Substitutions in a minibinder against an RNA polymerase sigma subunit

The target is RNA polymerase subunit sigma from Verrucomicrobiota, possibly a single domain of it.

Target sequence: MNHPERKQHNQFLRLYVDNEESLRGYVRSLLPTLEDAREVMQNTAAILWKKFDQLDDPKNFRKWAFGVARFEVLSYRRDKARDRHIFSEELIIQLAGEAEKLSEQKMDEIKALKKCLNKLPEKQRALVSEAYSDQIKINEIAKREGRSAMSVYKVLHRARMALANCVQNTLKTEEGWA

Starting minibinder, 71 residues: MSLLEKLKEAVENGDLELIKELALQIDFENFPGSKEDISNIKEFINEFIKSDDPEEKMMYAQFIIFIMEQN

A model of the two together, with the target as the first chain:
Amino acid sequence: MNHPERKQHNQFLRLYVDNEESLRGYVRSLLPTLEDAREVMQNTAAILWKKFDQLDDPKNFRKWAFGVARFEVLSYRRDKARDRHIFSEELIIQLAGEAEKLSEQKMDEIKALKKCLNKLPEKQRALVSEAYSDQIKINEIAKREGRSAMSVYKVLHRARMALANCVQNTLKTEEGWA
Amino acid sequence: MSLLEKLKEAVENGDLELIKELALQIDFENFPGSKEDISNIKEFINEFIKSDDPEEKMMYAQFIIFIMEQN
């Protein structure tokens, strides 16, 4: 009779499913190919499954899971660097060039967004950061600040519009001077 | 396409009548969000319908989408 084991399996599955998409996005952003990301996610999931009963507080699952994923990404990248001698030099150069090009396009967009976030007034930047975290909802922010939910939604809207315009302008300025 | 995906497309196209039609199709009995989320969506739909300003209508549509995306 494996009642405790079955209960842990069900709890793990719910926590993992709730976090799987964000874990995939995190891992995908750190690796050059979708296949690398899939392999690291499989390894990460296996480790999380095997060690779940060592997690004292399920509320820490997300923080713990991202730590495991980060470690598995770093281990995977180290092992791949060691194995580079298996592939021909020309193939490795071609694959690295394609991965670097895609990564540079995303890096330009990320750099523009970071610059634009830093230009926002501190209160607007904090609101954007909180609104897109999983930690607090707009209704809770409104209650905390003694404001209507509508008022907070309107501030968020203006911040999002300012960010979109700033990113677009930043990308145009850098593209326009070769 | 999900109702959310249709609503986002209607907003991208600026189709105010389609936005209204789609927003009125939201199934609040099976909505996965909180009672407060449902109350906010209903308020935003009402303000969308009452407004005479297309930009204000678009703003309220984006608020509805934001809540739906979080749930």

All structures and binding effects described here come from computational prediction, and none has been measured.

The first candidate carries N40F and Q62V, and it likely ranks far below the starting design, which serves as the reference. Binder N40, in helix 3, hydrogen bonds to target N139, while Q62, in helix 4, only grazes target H157. Phenylalanine cannot make that hydrogen bond, which may be the problem, but the candidate cannot be placed reliably on the target and either substitution could be responsible.

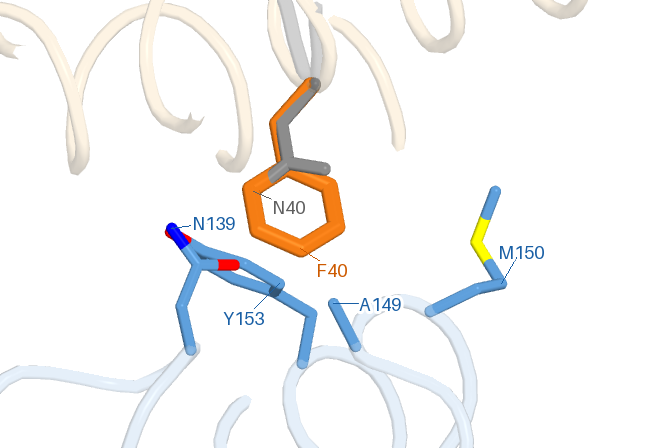
N40F overlaid on the earlier pose, with the old side chain gray, the new one orange, and target N139, A149, M150 and Y153 blue. Throughout, dashed lines are the polar contacts of just the one model drawn; the text counts only contacts that most of the models share.

The F63K candidate's predicted binding falls far short of the reference. Binder F63, in helix 4, lies against target Y153, K154 and H157, and with lysine there no dependable binding mode emerges. A positive charge is plausibly costly to bury here, especially beside the target's own lysine.

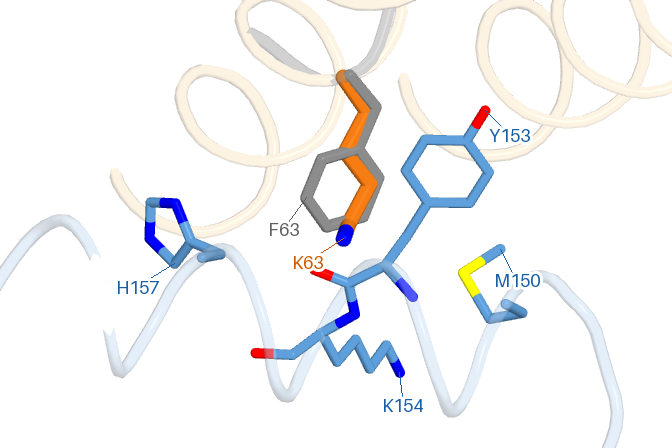
F63K overlaid on the earlier pose, with target Y153, K154 and H157.

For E36K with E47P, the predicted outcome is a large loss of affinity. Binder E36 touches target N139 and forms a salt bridge with K143, while binder E47 just reaches target M150. The new complex is too uncertain to read, but lysine reverses a charge and proline could distort helix 3, which carries both positions.

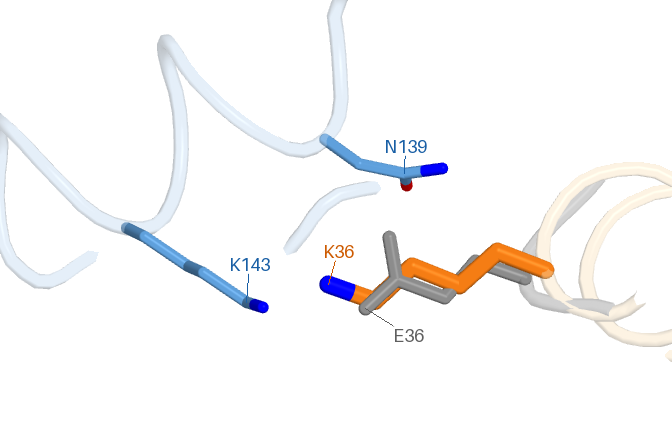
E36K overlaid on the earlier pose, with target N139 and K143.

When you put F63M into the binder, predicted affinity rises, and this candidate becomes the reference. Methionine stays against target Y153 and K154 but gives up H157. Elsewhere, binder E36 loses its salt bridge to target K143, F66 its contact with target I138, and Q70 its hydrogen bond to the backbone of target A131. These losses do not explain a gain, though a flexible, unbranched, nonpolar side chain may fit this site more comfortably than a rigid ring.

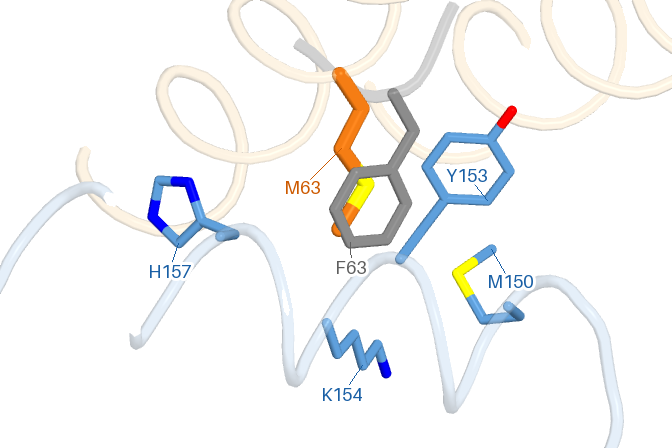
F63M, with target M150, Y153, K154 and H157.

With E36D and Q62D added, the binder likely ranks above the reference, and both are carried forward. Binder D36 rests on target N139 as the glutamate did. Binder Q62 by now lies against target H157 and hydrogen bonds to it; D62 keeps both interactions and adds a salt bridge with target R160, while binder M63 slips away from target K154. The new charge pair is an appealing explanation, but neither substitution is tested alone.

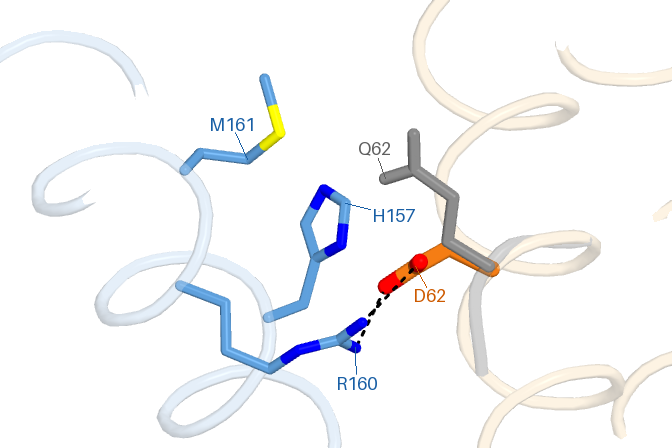
Q62D, with target H157, R160 and M161.

The candidate with N40D and I67L is predicted to underperform the reference by a wide margin. Binder N40 hydrogen bonds to target N139, and both N40 and I67, in helix 4, lean on target Y153. The new contacts cannot be trusted. Aspartate removes a hydrogen bond donor and adds charge, and leucine moves a branch point, so either might spoil the fit around the tyrosine.

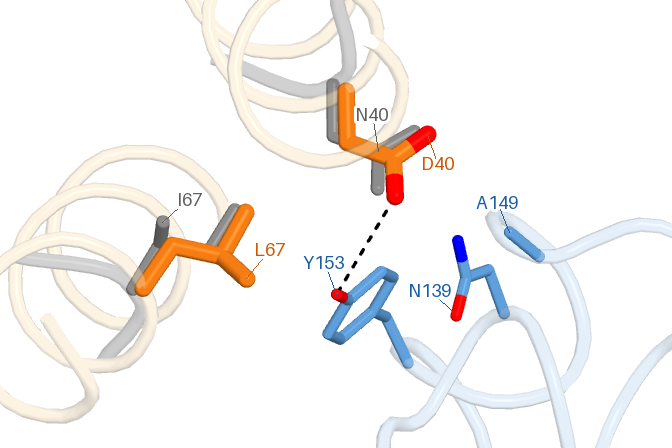
N40D and I67L, with target N139, A149 and Y153.

Pairing D36Y with M59Y gives a steep predicted loss of affinity. Binder D36 touches target N139, and M59, in helix 4, lies along target K154 and H157. Bulky rings may be hard to accommodate at one or both sites, although the candidate has no convincing placement in which to check this.

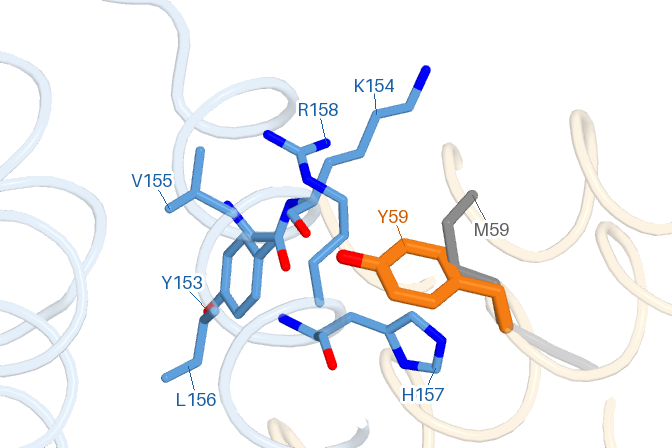
M59Y overlaid on the earlier pose, with target Y153, K154, H157 and R158.

When you introduce M59E and N71Y, computed affinity falls. Binder E59 keeps the methionine's contact with target H157 but loses K154, despite their opposite charges. In the binder's terminal loop, Y71 hydrogen bonds to target K137, which N71 only brushed. Binder M63 regains target K154, but D37 loses its salt bridge with target K137. The new interactions may be worth less than those they displace.

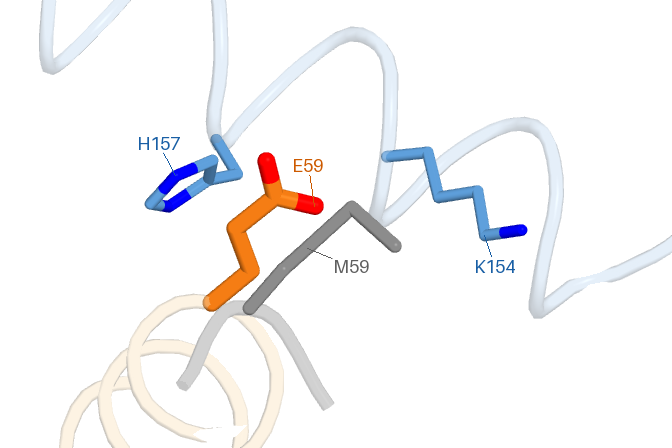
M59E, with target K154 and H157.

With E43Q and I67F, the binder likely ranks far below the reference, and its position on the target becomes uncertain. Binder E43, in helix 3, normally rests on target M150, and I67 on target Y153. Glutamine keeps roughly the same shape without the charge, whereas phenylalanine adds bulk that could crowd the tyrosine. The two effects cannot be separated.

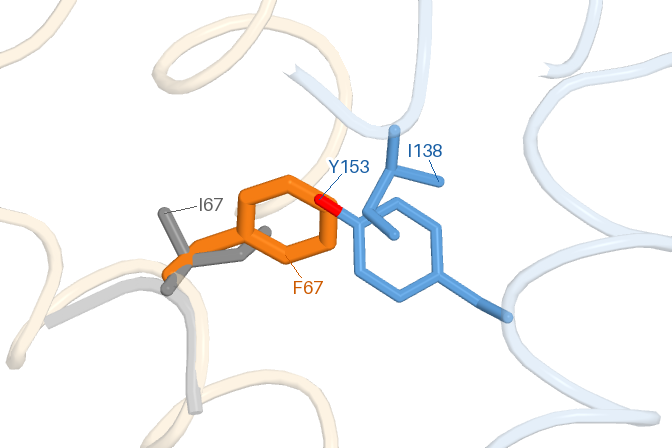
I67F overlaid on the earlier pose, with target I138 and Y153.

The candidate with Q70R and N71Q outperforms the reference in predicted binding and takes its place. Binder Q70, at the end of helix 4, scarcely reaches target A131 and D134. The longer R70 hydrogen bonds to the backbone of target A131, lies against Y132 and forms a salt bridge with D134. Binder Q71 trades a faint touch on target K137 for no lasting contact. The contacts point toward arginine, but the gain belongs to the pair.

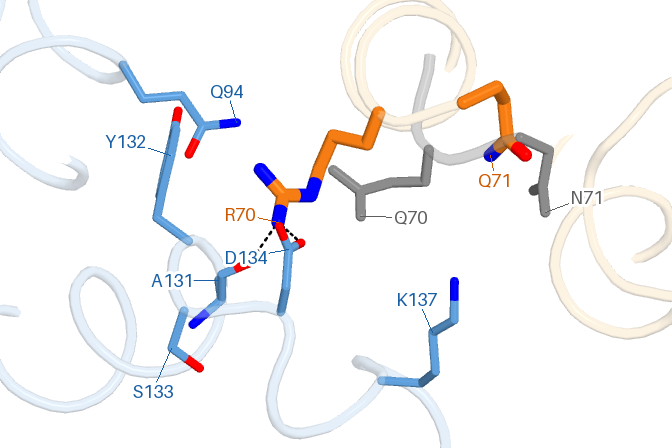
Q70R and N71Q, with target A131, Y132, D134 and K137.

For D37E, the prediction is essentially no change in affinity, so the reference keeps D37. Both acids form a salt bridge from helix 3 to target K137, suggesting that the flexible lysine can adjust to either length.

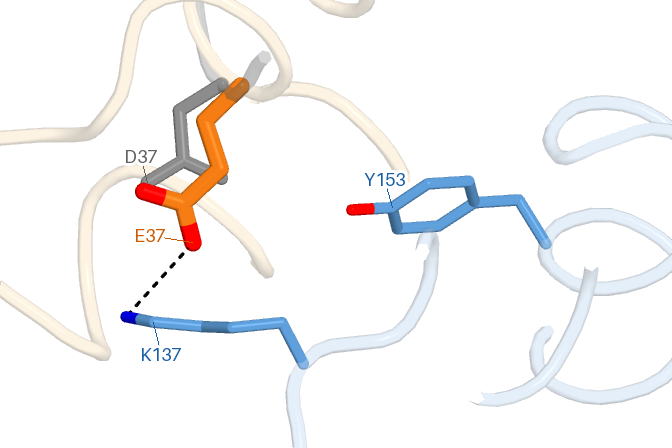
D37E, with target K137 and Y153.

When you put in M59L and M63N, expected affinity drops sharply. Binder L59 still meets target K154 and H157, and N63 keeps the contact with target Y153, even adding a hydrogen bond to its backbone. However, binder Y60 loses its hold on target M150 and K154. A polar amide may be poorly suited to position 63, or either substitution may shift helix 4 enough to pull Y60 away.

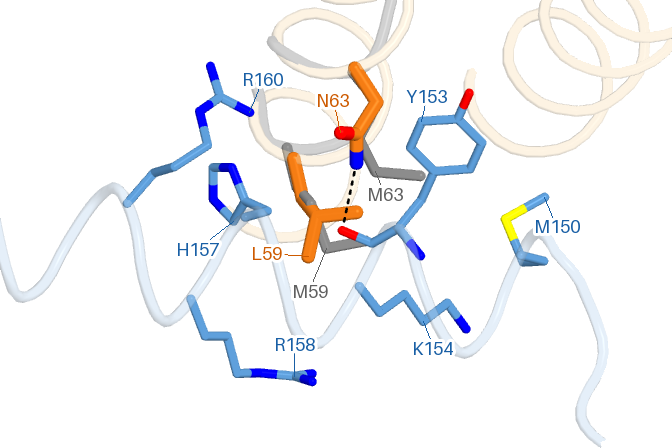
M63N and M59L, with target M150, Y153, K154 and H157.

With D37S and F44Y, the binder likely ranks far beneath the reference, and no credible complex emerges. Serine cannot replace the salt bridge from binder D37 to target K137. Binder F44, in helix 3, nestles against target M150 and Y153, where an added hydroxyl might lack room or a partner. Either change could account for the result.

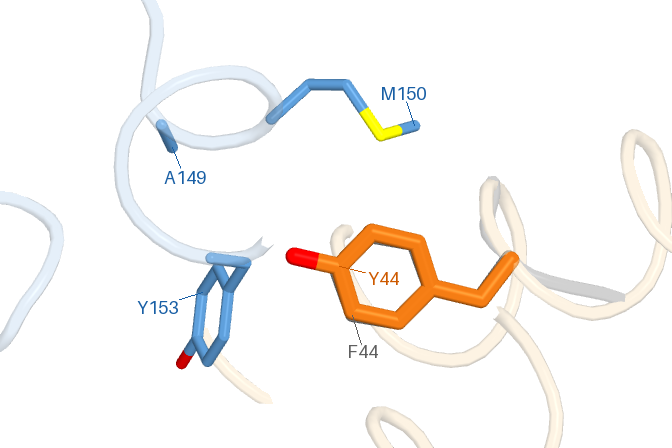
F44Y overlaid on the earlier pose, with target A149, M150 and Y153.

The F28L candidate's modelled binding parallels the reference, which stays as it is. Neither side chain at this binder loop position makes lasting contact with the target. Binder Y60 does lose its contact with target K154, so that contact alone seems to matter little.

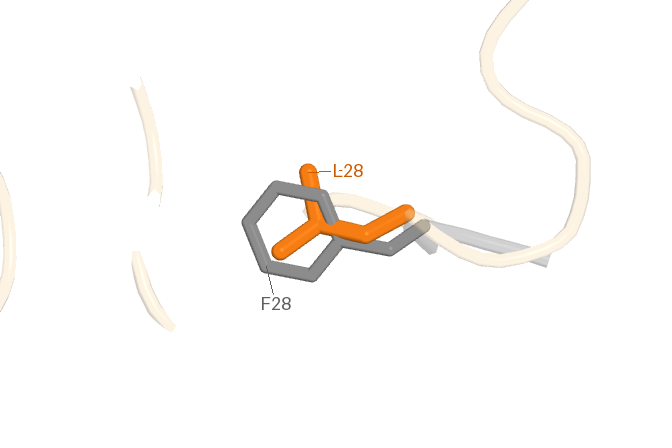
F28L, with no target residue close enough to be drawn.

For E43R with M63L, the predicted outcome is a large loss of affinity. In the reference, binder E43 lies on target M150 and binder M63 on target Y153, but the candidate does not settle into a reliable orientation. Arginine brings positive charge toward a target helix that already carries several basic residues, and branched leucine may follow the tyrosine's surface less readily than methionine. Either or both could be at fault.

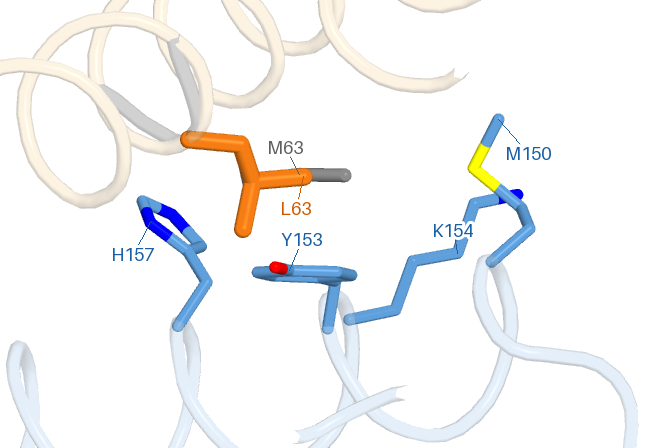
M63L overlaid on the earlier pose, with target M150, Y153, K154 and H157.

When you introduce D37N and E43M, predicted affinity falls steeply. Binder N37 gives up the salt bridge to target K137 and only skims target Y153, while M43 rests on target M150 as glutamate did. Binder F66 gains target A131, and Y60 loses target K154. The missing charge at position 37 is a reasonable suspect, since glutamate is tolerated there, but E43M may contribute.

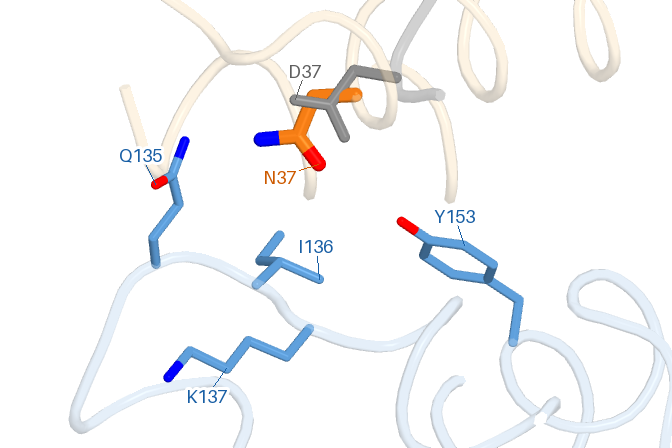
D37N, with target Q135, I136, K137 and Y153.

With K8E and E47F, the binder likely ranks far below the reference. Binder position 8, in helix 1, has no lasting contact with the target before or after. Binder F47 lies against target M150, which the glutamate hardly reached, and binder Y60 again loses target K154. These contacts do not explain so large a drop; the charge reversal or the new ring might instead disturb the binder itself.

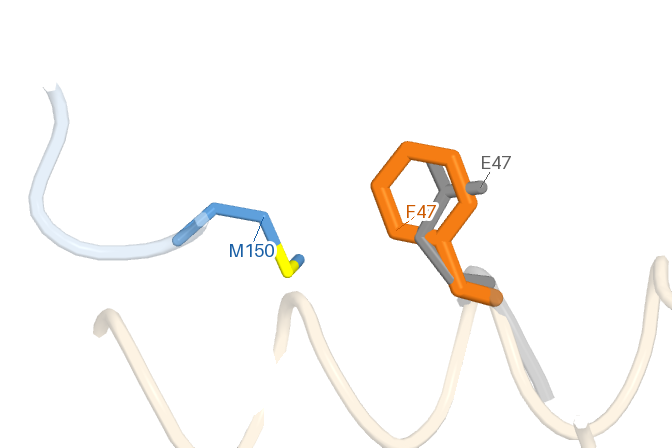
E47F, with target M150.

The best design overall is the last reference, which carries E36D, Q62D, F63M, Q70R and N71Q. It is predicted to bind far better than the starting design, and its interface is modelled with confidence.

Final minibinder: MSLLEKLKEAVENGDLELIKELALQIDFENFPGSKDDISNIKEFINEFIKSDDPEEKMMYADMIIFIMERQ

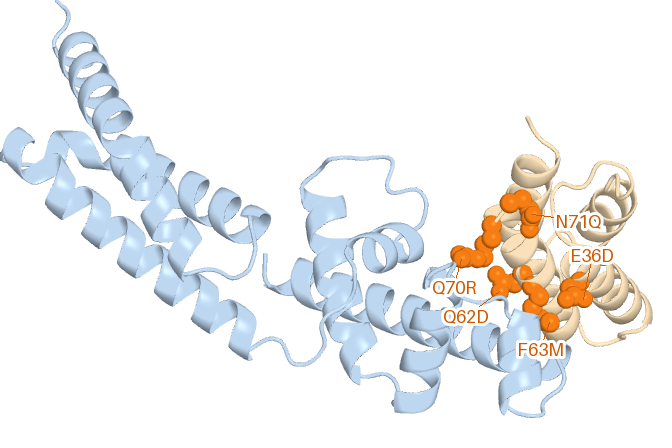
The whole final complex, with the target pale blue, the binder pale orange and the side chains that differ from the start as orange spheres.

The predictions favor a binder whose helices 3 and 4 present a largely nonpolar patch around target Y153. Binder F44, M63, F66 and I67 all meet that ring, as does N40, which also hydrogen bonds to target N139. Beside them, binder M59 and Y60 cover target M150, K154 and H157, and binder E43 rests on target M150. Position 63 has the most direct evidence: methionine is preferred to phenylalanine, and lysine is strongly disfavored.

Around this patch, the predictions favor complementary charges: an acid of either length at binder position 37 for target K137, aspartate at 62 for target H157 and R160, and arginine at 70 for target D134 and the backbone of A131. The last two each arrive with a second substitution, so their roles are inferred from contacts. The predictions argue against removing the acid at 37, putting polar or branched side chains at 63, adding aromatic bulk at 36, 40, 47, 59 or 67, and replacing N40, E43 or F44, though most of these warnings come from paired substitutions and cannot be pinned on one residue.